# Side-chain swaps in a minibinder against a CinA-like protein

Target, a CinA-like protein from Actinomycetes: MSTERIEGDAAQPEERVDSDADLEDLCAEIADLADRAGLRIATAESLTAGNIAANLGRAPSSGRWFRGGVVAYAEEVKHGLLRVPDGPVVSEASARAMAAGVADLTGANLAVAVTGEAGPDTDEDVPAGTVWFGLADHGEVTAERVVFDGDPPEVLAATIEHSLRLLRDHGRERAR

Starting minibinder: RRDLASLIEEVENEEDGVHVVLALVDEDGNIVLIYEDEDGQYYVVRVEDGEETTEAIDEEEMLRVAREEAREAAQ

The two are predicted to dock like this:
């Protein structure tokens, strides 16, 4: 009768987004938050090859709040558009520069950047599954590193989900 | 009708080594996409009113177009 716990106390289903439908719900919430908080959102991607942007572009009324994105594969794009410094691509410095650079380029007040190694190779001496996330939020730039488990497709999917959750979480703070 | 997600996928699946550089959509659904092929050649794709055009551009023009289009999308 009295149950203080719902299944998944440590890993509740509503806190996991593992499907296209769950990503759609996440993006729909981002769209609502963007409308309420006046967000202008942009993305800078490397390993995810534009798939974060694709998800946001499918969201409701995305043209009103989604500025677009940059896929920073080529050196000219990294340095010429985003002003990424020389050095390791999978790094805090690169993630910060990508987020700040795309925010400046597009006029976005909220931007997420991702750079990482899906594997199985270990370029730049980082574990496979290592992803740096950069976030630029109204001029404040932060970064975080996550090492995801799984094969490359699983790492890419987790990266996309985490990026959208960062955008949603920051949007929620702005909409308060 | 073409959306941003399908265009990104089509460009990246067209040939190995082809990469999106910039993808923008405005509130009317017009799309600007810049991509680079495996030889380092840039192209700008525009989708307006259901019509798609592609033009080859060099690096200096790619940077200038990207900045101009991104600024316009932000306004």
């Amino acid at each position: 009768m009295s149950t203080e716990r719902i299944e998944g106390d440590a890993a509740q289903p509503e806190e996991r987004v593992d499907s296209d439908a769950d990503l759609e719900d996440l993006c729909a919430e981002i769209a609502d938050l963007a409308d309420r908080a006046g967000l202008r959102i942009a993305t800078a991607e490397s390993l995810t090859a534009g798939n974060i942007a694709a998800n946001l572009g499918r969201a409701p009324s995305s043209g009103r709040w989604f500025r677009g994105g940059v896929v920073a594969y080529a050196e000219e794009v990294k340095h010429g558009l985003l002003r990424v410094p020389d050095g390791p691509v999978v790094s805090e410095a690169s993630a910060r520069a990508m987020a700040a650079g795309v925010a400046d380029l597009t006029g976005a007040n909220l931007a997420v950047a991702v750079t990482g190694e899906a594997g199985p190779d270990t370029d730049e001496d980082v574990p496979a599954g290592t992803v740096w996330f950069g976030l630029a939020d109204h001029g404040e730039v932060t970064a975080e590193r996550v090492v995801f488990d799984g094969d490359p497709p699983e790492v890419l999917a987790a990266t996309i989900e985490h990026s959208l959750r960062l955008l949603r979480d920051h949007g929620r703070e702005r909409a308060r | 009708r073409r959306d941003l997600a399908s265009l990104i996928e089509e460009v990246e699946n067209e040939e190995d080594g082809v990469h999106v550089v910039l993808a923008l959509v405005d509130e009317d659904g017009n799309i600007v996409l810049i991509y680079e092929d495996e030889d380092g050649q840039y192209y700008v794709v525009r989708v307006e009113d259901g019509e798609e055009t592609t033009e080859a551009i060099d690096e200096e023009e790619m940077l200038r177009v990207a900045r101009e289009e991104a600024r316009e999308a932000a306004q």

Everything said here about structures and binding comes from computational prediction, not measurement.

## 1. H19L, D26T, R67T, A73E

H19L, D26T, R67T and A73E together probably bound more loosely than the parent, the starting design. In the parent, binder His19 on strand 1 lay against target Tyr73, and binder Asp26 grazed target Gly63. On helix 2, binder Arg67 hydrogen-bonded to the backbone of target Gly80, while the backbone of binder Ala73 bonded to the target's own Arg67. The variant could not be placed reliably, so no swap could be singled out. The parent stayed.

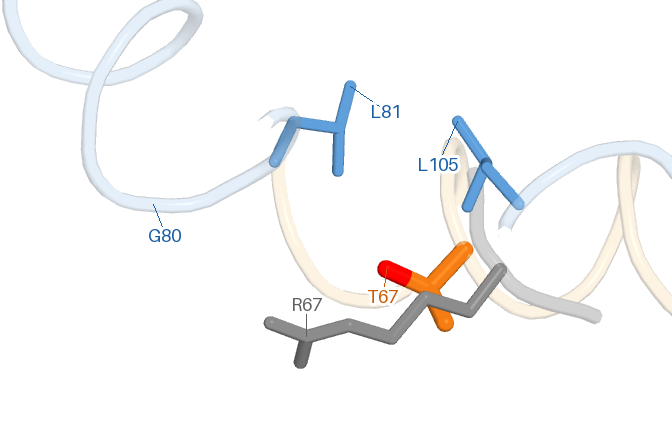
R67T near target Gly80, Leu81 and Leu105, with the old side chain gray, the new one orange and target residues blue. Each close-up shows one of several predicted models, with close polar atoms joined by dashes; some don't hold up in repeat predictions, and the text doesn't count them.

## 2. A74Y

With A74Y, the binder was predicted to grip the target about the same. Binder Ala74, at the end of helix 2, had only brushed target Arg67, Thr106 and Gly107. Tyrosine leaned on Arg67 and Thr106 and hydrogen-bonded to the Arg67 backbone, but binder Ala73 lost its bond to that residue. Gain and loss may have cancelled, and the swap was not kept.

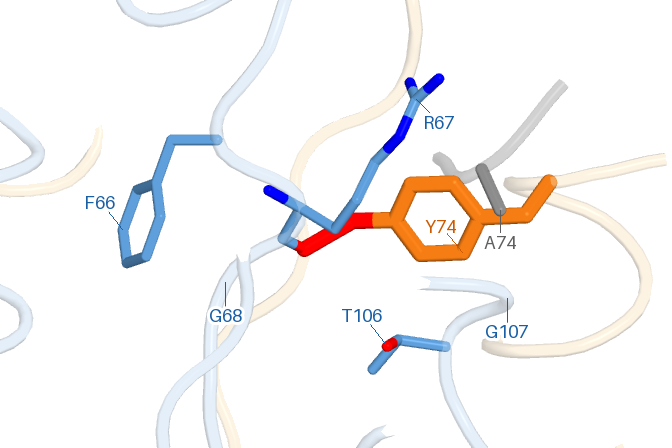
A74Y beside target Phe66, Arg67, Thr106 and Gly107.

## 3. E27D

In silico, the E27D variant's affinity was on par with the parent's. Glu27, in a binder loop, had skimmed target Gly63, whereas the shorter aspartate formed a salt bridge with target Arg67. Exposed charge pairs often gain little because both partners give up water, which may have applied here. Glu27 stayed.

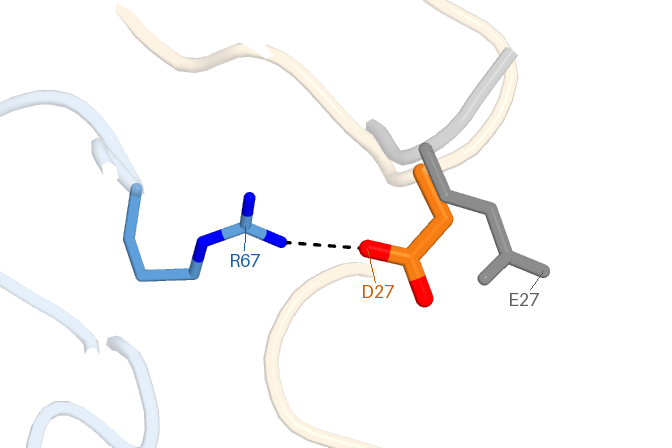
E27D and target Arg67, with the old binder laid onto the new pose.

## 4. R67G

In this model, R67G appeared to leave the binder worse at binding. Glycine removed the side chain that had reached from binder helix 2 to the backbone of target Gly80, and no dependable pose emerged. The lost hydrogen bond was a likely cause, although glycine also destabilizes helices. The swap was dropped.

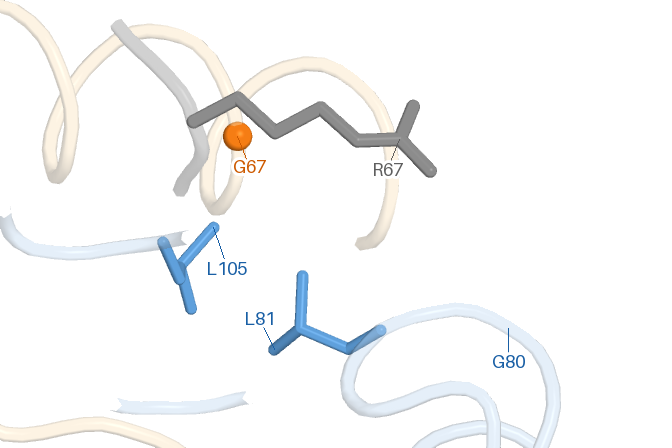
R67G near target Gly80, Leu81 and Leu105.

## 5. E36Q, Y42F

According to the structural model, E36Q with Y42F left binding essentially unaffected. On binder strand 2, Glu36 had sat near the like charge of target Glu76, and neutral glutamine merely grazed target Ala74. On strand 3, phenylalanine lost the faint contact that binder Tyr42 had with both residues. Binder Ala5 gained contact with target Gly57. The repulsion may have been minor, or its relief offset, and neither swap was kept.

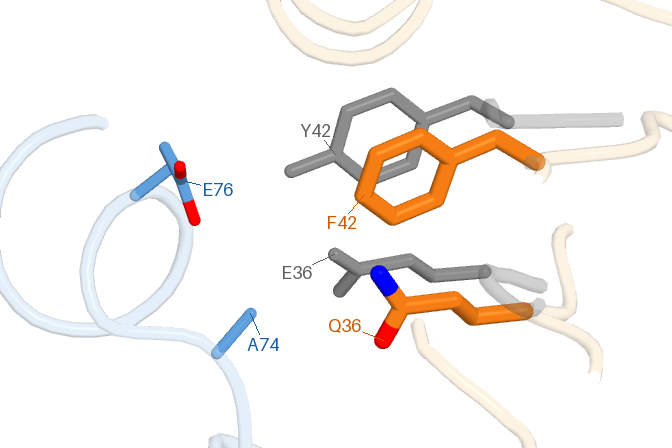
E36Q and Y42F near target Ala74 and Glu76.

## 6. L63R

L63R was probably a looser binder than the parent. Leu63 on binder helix 2 had rested on target Gly80 and Leu81, and with arginine the model found no trustworthy arrangement. A charged group presumably suited this nonpolar patch poorly, even with target Glu76 nearby. Leucine stayed.

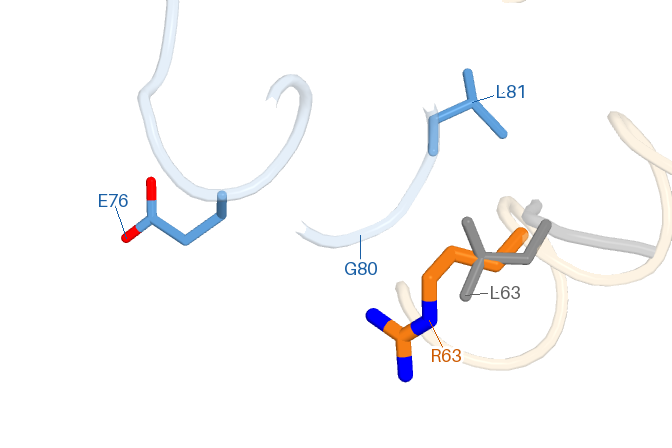
L63R facing target Glu76, Gly80 and Leu81.

## 7. V25Q

With V25Q, the binder was predicted to grip the target far better. Val25 on binder strand 1 had simply lain against target Phe66. Glutamine hydrogen-bonded to target Ser62 and the Phe66 backbone and rested on Gly63, while its own backbone bonded to target Arg67. An amide can both donate and accept hydrogen bonds, which likely suited this stretch of accessible polar groups.

Nearby, binder Glu27 formed a backbone bond with target Gly63 and met Arg64, and binder Ile8 reached target Gly50. Binder Glu36 no longer sat near target Glu76, and binder Ala73 lost its backbone bond. This variant became the parent.

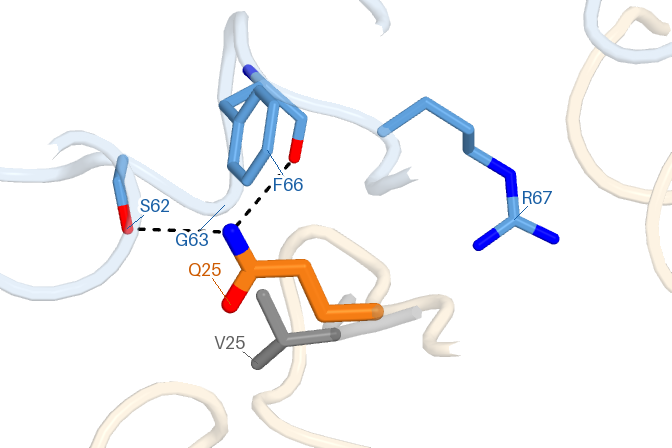
V25Q among target Ser62, Gly63, Phe66 and Arg67.

## 8. L4I, A73V

In silico, the affinity of the L4I and A73V variant improved over the parent's. On binder helix 1, position 4 traded target Phe66 for Gly57. On helix 2, valine kept alanine's contact with target Arg67 and restored the backbone hydrogen bond. Binder Leu22 also met target Val70, and binder Gln25 added a bond to the target Ser62 backbone, though the Glu36 repulsion returned. The branched side chains may have seated the helices better, but their contributions could not be separated. Both were carried forward.

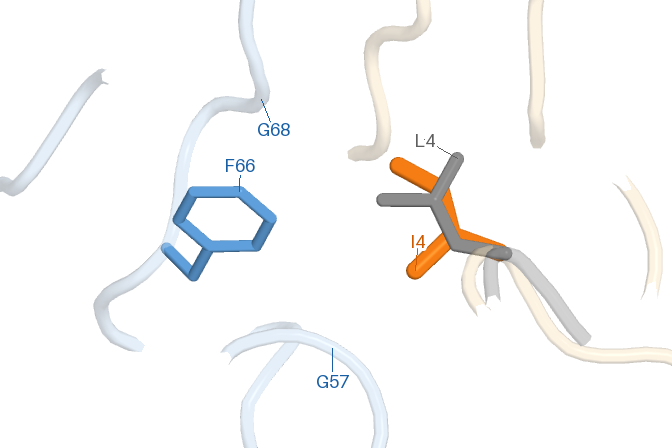
L4I near target Gly57, Phe66 and Gly68.

## 9. D3T, E12F, V20L, E72K

In this model, D3T, E12F, V20L and E72K together appeared to make a better binder. Binder positions 3 and 72 had no lasting target contact before or after, and position 20 on strand 1 stayed against target Val71. On helix 1, Glu12 had touched only target Ala49, whereas phenylalanine covered Ala49, Gly50 and Asn51. A flat ring over small residues was a plausible source of the gain, though it was never tested alone.

Binder Ala74 picked up target Thr106 and the Glu36 repulsion disappeared, while binder Ile8 and Val21 lost target Gly50 and Val77, respectively. All four swaps entered the parent.

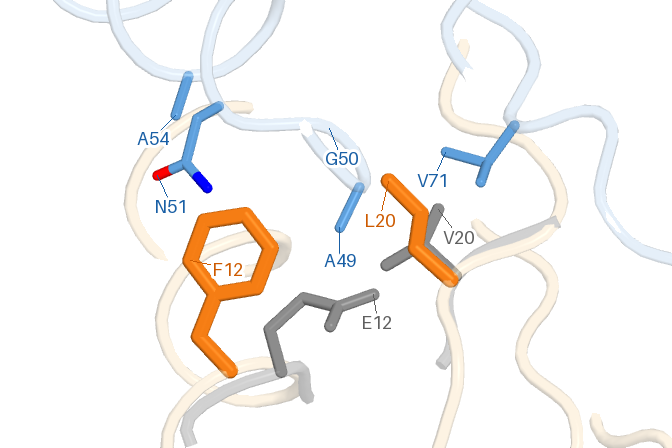
E12F and V20L with target Ala49, Gly50, Asn51, Ala54 and Val71.

## 10. I8T, E27N, E59D, L63Y

According to the structural model, combining I8T, E27N, E59D and L63Y decreased binding. In the binder, Thr8 gave up isoleucine's hold on target Ala53 and Ala54, and Asp59 lost touch with target Glu76. Asn27 added a backbone bond to target Gly63, while Tyr63 kept leucine's contacts and bonded to the target Glu76 backbone. Binder helix 1 also lost target Gly57 and the salt bridge from its Glu9 to target Arg58. Those helix losses may have outweighed the new bonds. The parent stayed.

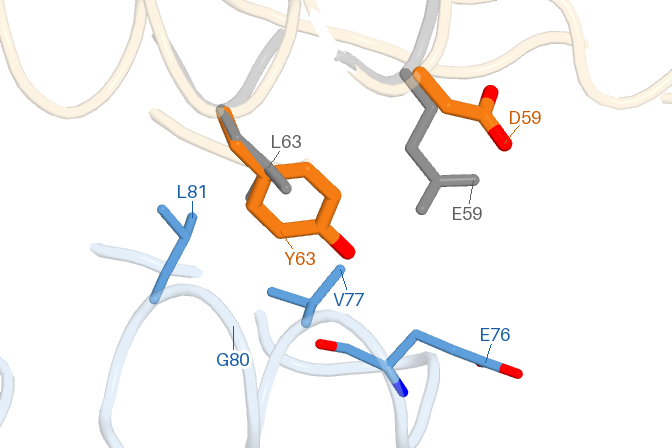
L63Y and E59D near target Glu76, Val77, Gly80 and Leu81.

## 11. Q25D, A66L

Q25D with A66L probably bound far more loosely than the parent. Aspartate at binder position 25 lost glutamine's hydrogen bonds and only skimmed target Arg67. It is shorter and has no side-chain donor for a backbone carbonyl, making it a reasonable suspect. Yet binder Leu66 on helix 2, which touched target Val77 as well as Leu81, could also have pushed the partners out of register. The pose shifted, binder Ala5 came off target Ala54 and Arg58, and both swaps were discarded.

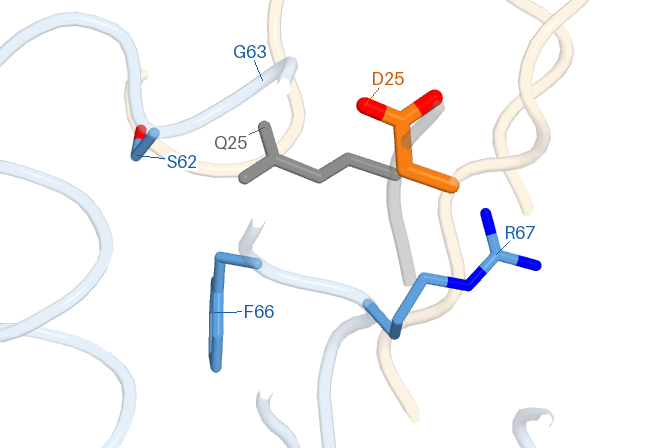
Q25D with target Ser62, Gly63, Phe66 and Arg67.

## 12. E59Q

With E59Q, the binder's predicted grip was about the same. Glu59 on binder helix 2 had lain against target Glu76 despite their shared charge. Glutamine kept the contact without the repulsion, suggesting that this pairing had cost little. The parent was unchanged.

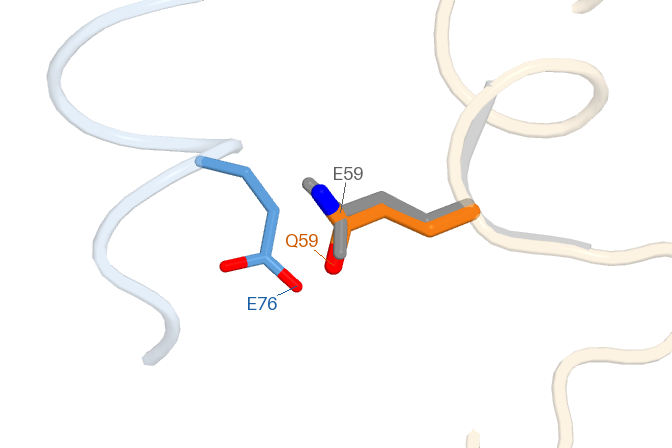
E59Q next to target Glu76.

## 13. E9P, E27Q, Y42W, R67M

In silico, the affinity of the variant carrying E9P, E27Q, Y42W and R67M fell far below the parent's. In the binder, Pro9 lost the salt bridge to target Arg58, Trp42 lost tyrosine's hydrogen bond to target Glu76, and Met67 exchanged the bond to target Gly80 for contact with Leu81. Gln27 gained a backbone bond to target Gly63.

Proline may also have distorted binder helix 1, since Ala5 and Phe12 slipped off target Ala54 and Gly50, respectively. With several plausible causes, the blame could not be assigned. Nothing was kept.

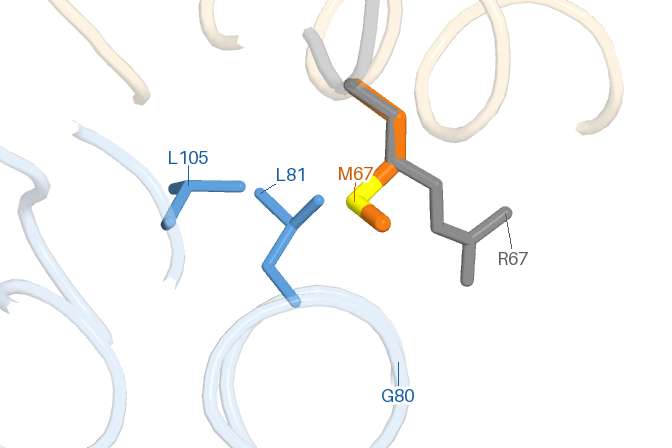
R67M near target Gly80, Leu81 and Leu105.

## 14. L63M

In this model, L63M appeared to leave the binder no better or worse. Methionine held leucine's contacts with target Gly80 and Leu81 and extended to Glu76. Binder Met62 met target Val77, while binder Tyr42 lost its bond to target Glu76. Unlike arginine, another nonpolar chain seemed acceptable here, but the parent kept leucine.

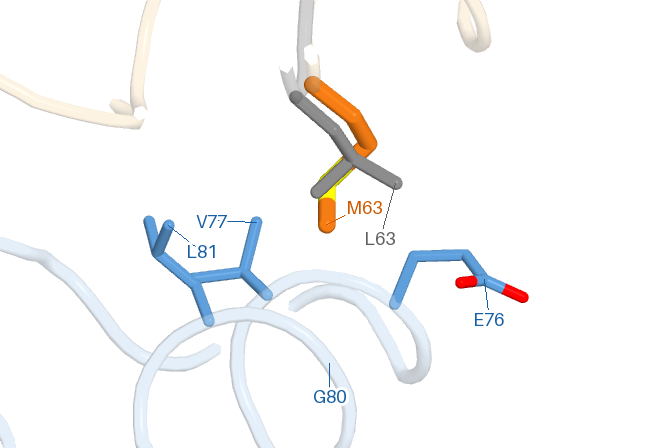
L63M against target Glu76, Val77, Gly80 and Leu81.

## 15. E27L

According to the structural model, E27L left binding about where it was. Leucine in the binder loop lay against target Arg64 just as glutamate had. Together with E27D, this suggested that the position was tolerant and its charge dispensable. Glu27 remained.

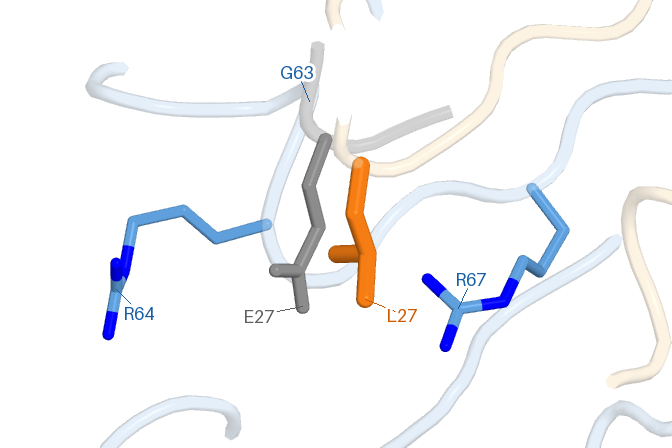
E27L near target Gly63, Arg64 and Arg67.

## 16. I8F

I8F was probably looser than the parent. Ile8 on binder helix 1 had covered target Ala53 and Ala54, but phenylalanine touched only Ala54. Binder Ile4 moved from target Gly57 to Phe66, binder Ala5 also left Gly57, and binder Phe12 lost target Ala49. The ring was perhaps too bulky to let the helix sit flush. It was not kept.

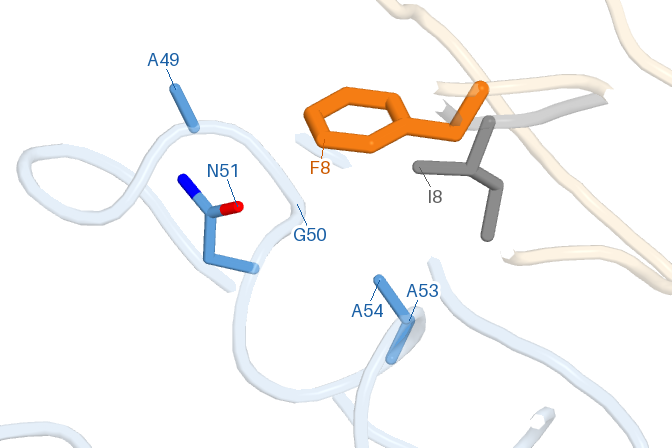
I8F facing target Ala49, Gly50, Asn51, Ala53 and Ala54.

## 17. I4M, E27L, A66L, A70V

With I4M, E27L, A66L and A70V, the binder was predicted to grip far worse. Binder Met4 left target Gly57 for Phe66 and Gly68, and binder Leu27 lost target Arg64. On helix 2, Leu66 and Val70 touched target Leu81 and Leu105, as the alanines had. Binder Gln25 lost hydrogen bonds to target Ser62 and Arg67, and binder Ala5 left target Ala54.

E27L alone had been tolerated, so added bulk elsewhere may have disturbed the fit. A66L had now appeared in two large predicted losses, though never alone. The parent stayed.

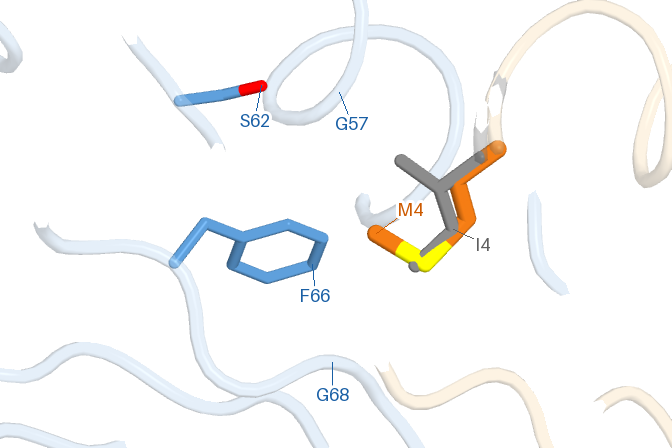
I4M near target Gly57, Ser62, Phe66 and Gly68.

## 18. Q25P, A70L

In silico, the affinity of the Q25P and A70L variant declined relative to the parent's. Proline at binder position 25 lay against target Phe66 without any of glutamine's hydrogen bonds, as it has neither a side-chain amide nor a backbone NH. Binder Leu70 stayed on target Leu105, while binder Leu22, Tyr42 and Leu63 lost target Val70, Glu76 and Leu81, respectively. The missing bonds likely mattered, but A70L could have contributed. Both swaps were dropped.

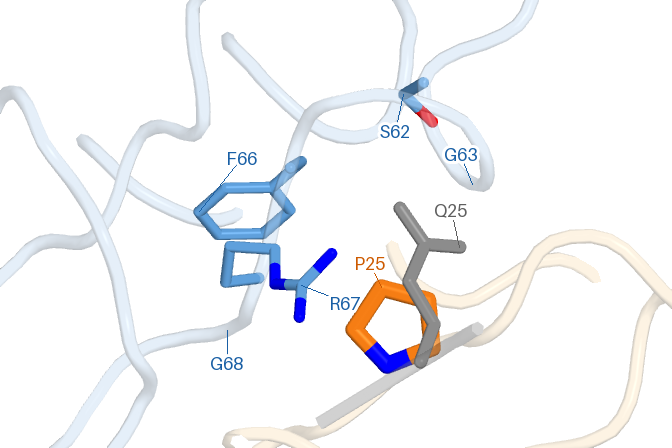
Q25P with target Ser62, Gly63, Phe66, Arg67 and Gly68.

## The best design and what the target wants

The best design was variant 9, carrying D3T, L4I, E12F, V20L, V25Q, E72K and A73V. It was predicted to bind far better than the start, with a confidently modelled interface.

Final sequence: RRTIASLIEEVFNEEDGVHLVLALQDEDGNIVLIYEDEDGQYYVVRVEDGEETTEAIDEEEMLRVAREEARKVAQ

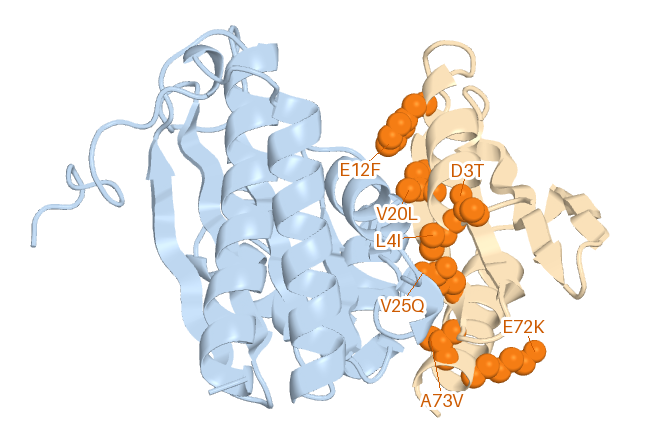
The final complex, with the target pale blue, the binder pale orange and side chains that differ from the start as orange spheres.

The predictions favored a central binder strand whose Val21 and Ala23 paired, backbone to backbone, with target Val71 and Gly69. Along it, binder His19, Leu20 and Leu22 covered target Tyr73, Val71 and Val70. The clearest preference was for glutamine at binder position 25, apparently for its reach and its hydrogen bonds to target Ser62 and the Phe66 backbone.

On binder helix 1, they favored a close nonpolar fit to the target's alanines and glycines: Ile4 and Ala5 at Gly57, Ile8 over Ala53 and Ala54, and probably a ring at position 12 over Ala49 to Asn51. Binder Glu9 supplied a salt bridge to target Arg58.

On binder helix 2, they favored leucine or methionine at 63 against target Gly80 and Leu81, and arginine at 67 to reach the Gly80 backbone. Alanines at 66 and 70 sufficed against target Leu81 and Leu105, with binder Val73 resting on target Arg67 and Thr106.

The single swaps argued against arginine at binder position 63, glycine at 67 and phenylalanine at 8. Combined swaps gave weaker grounds for avoiding aspartate or proline at 25, proline at 9 and extra bulk at 66 or 70. Adding a salt bridge at 27 or neutralizing the acids near target Glu76 brought no predicted gain.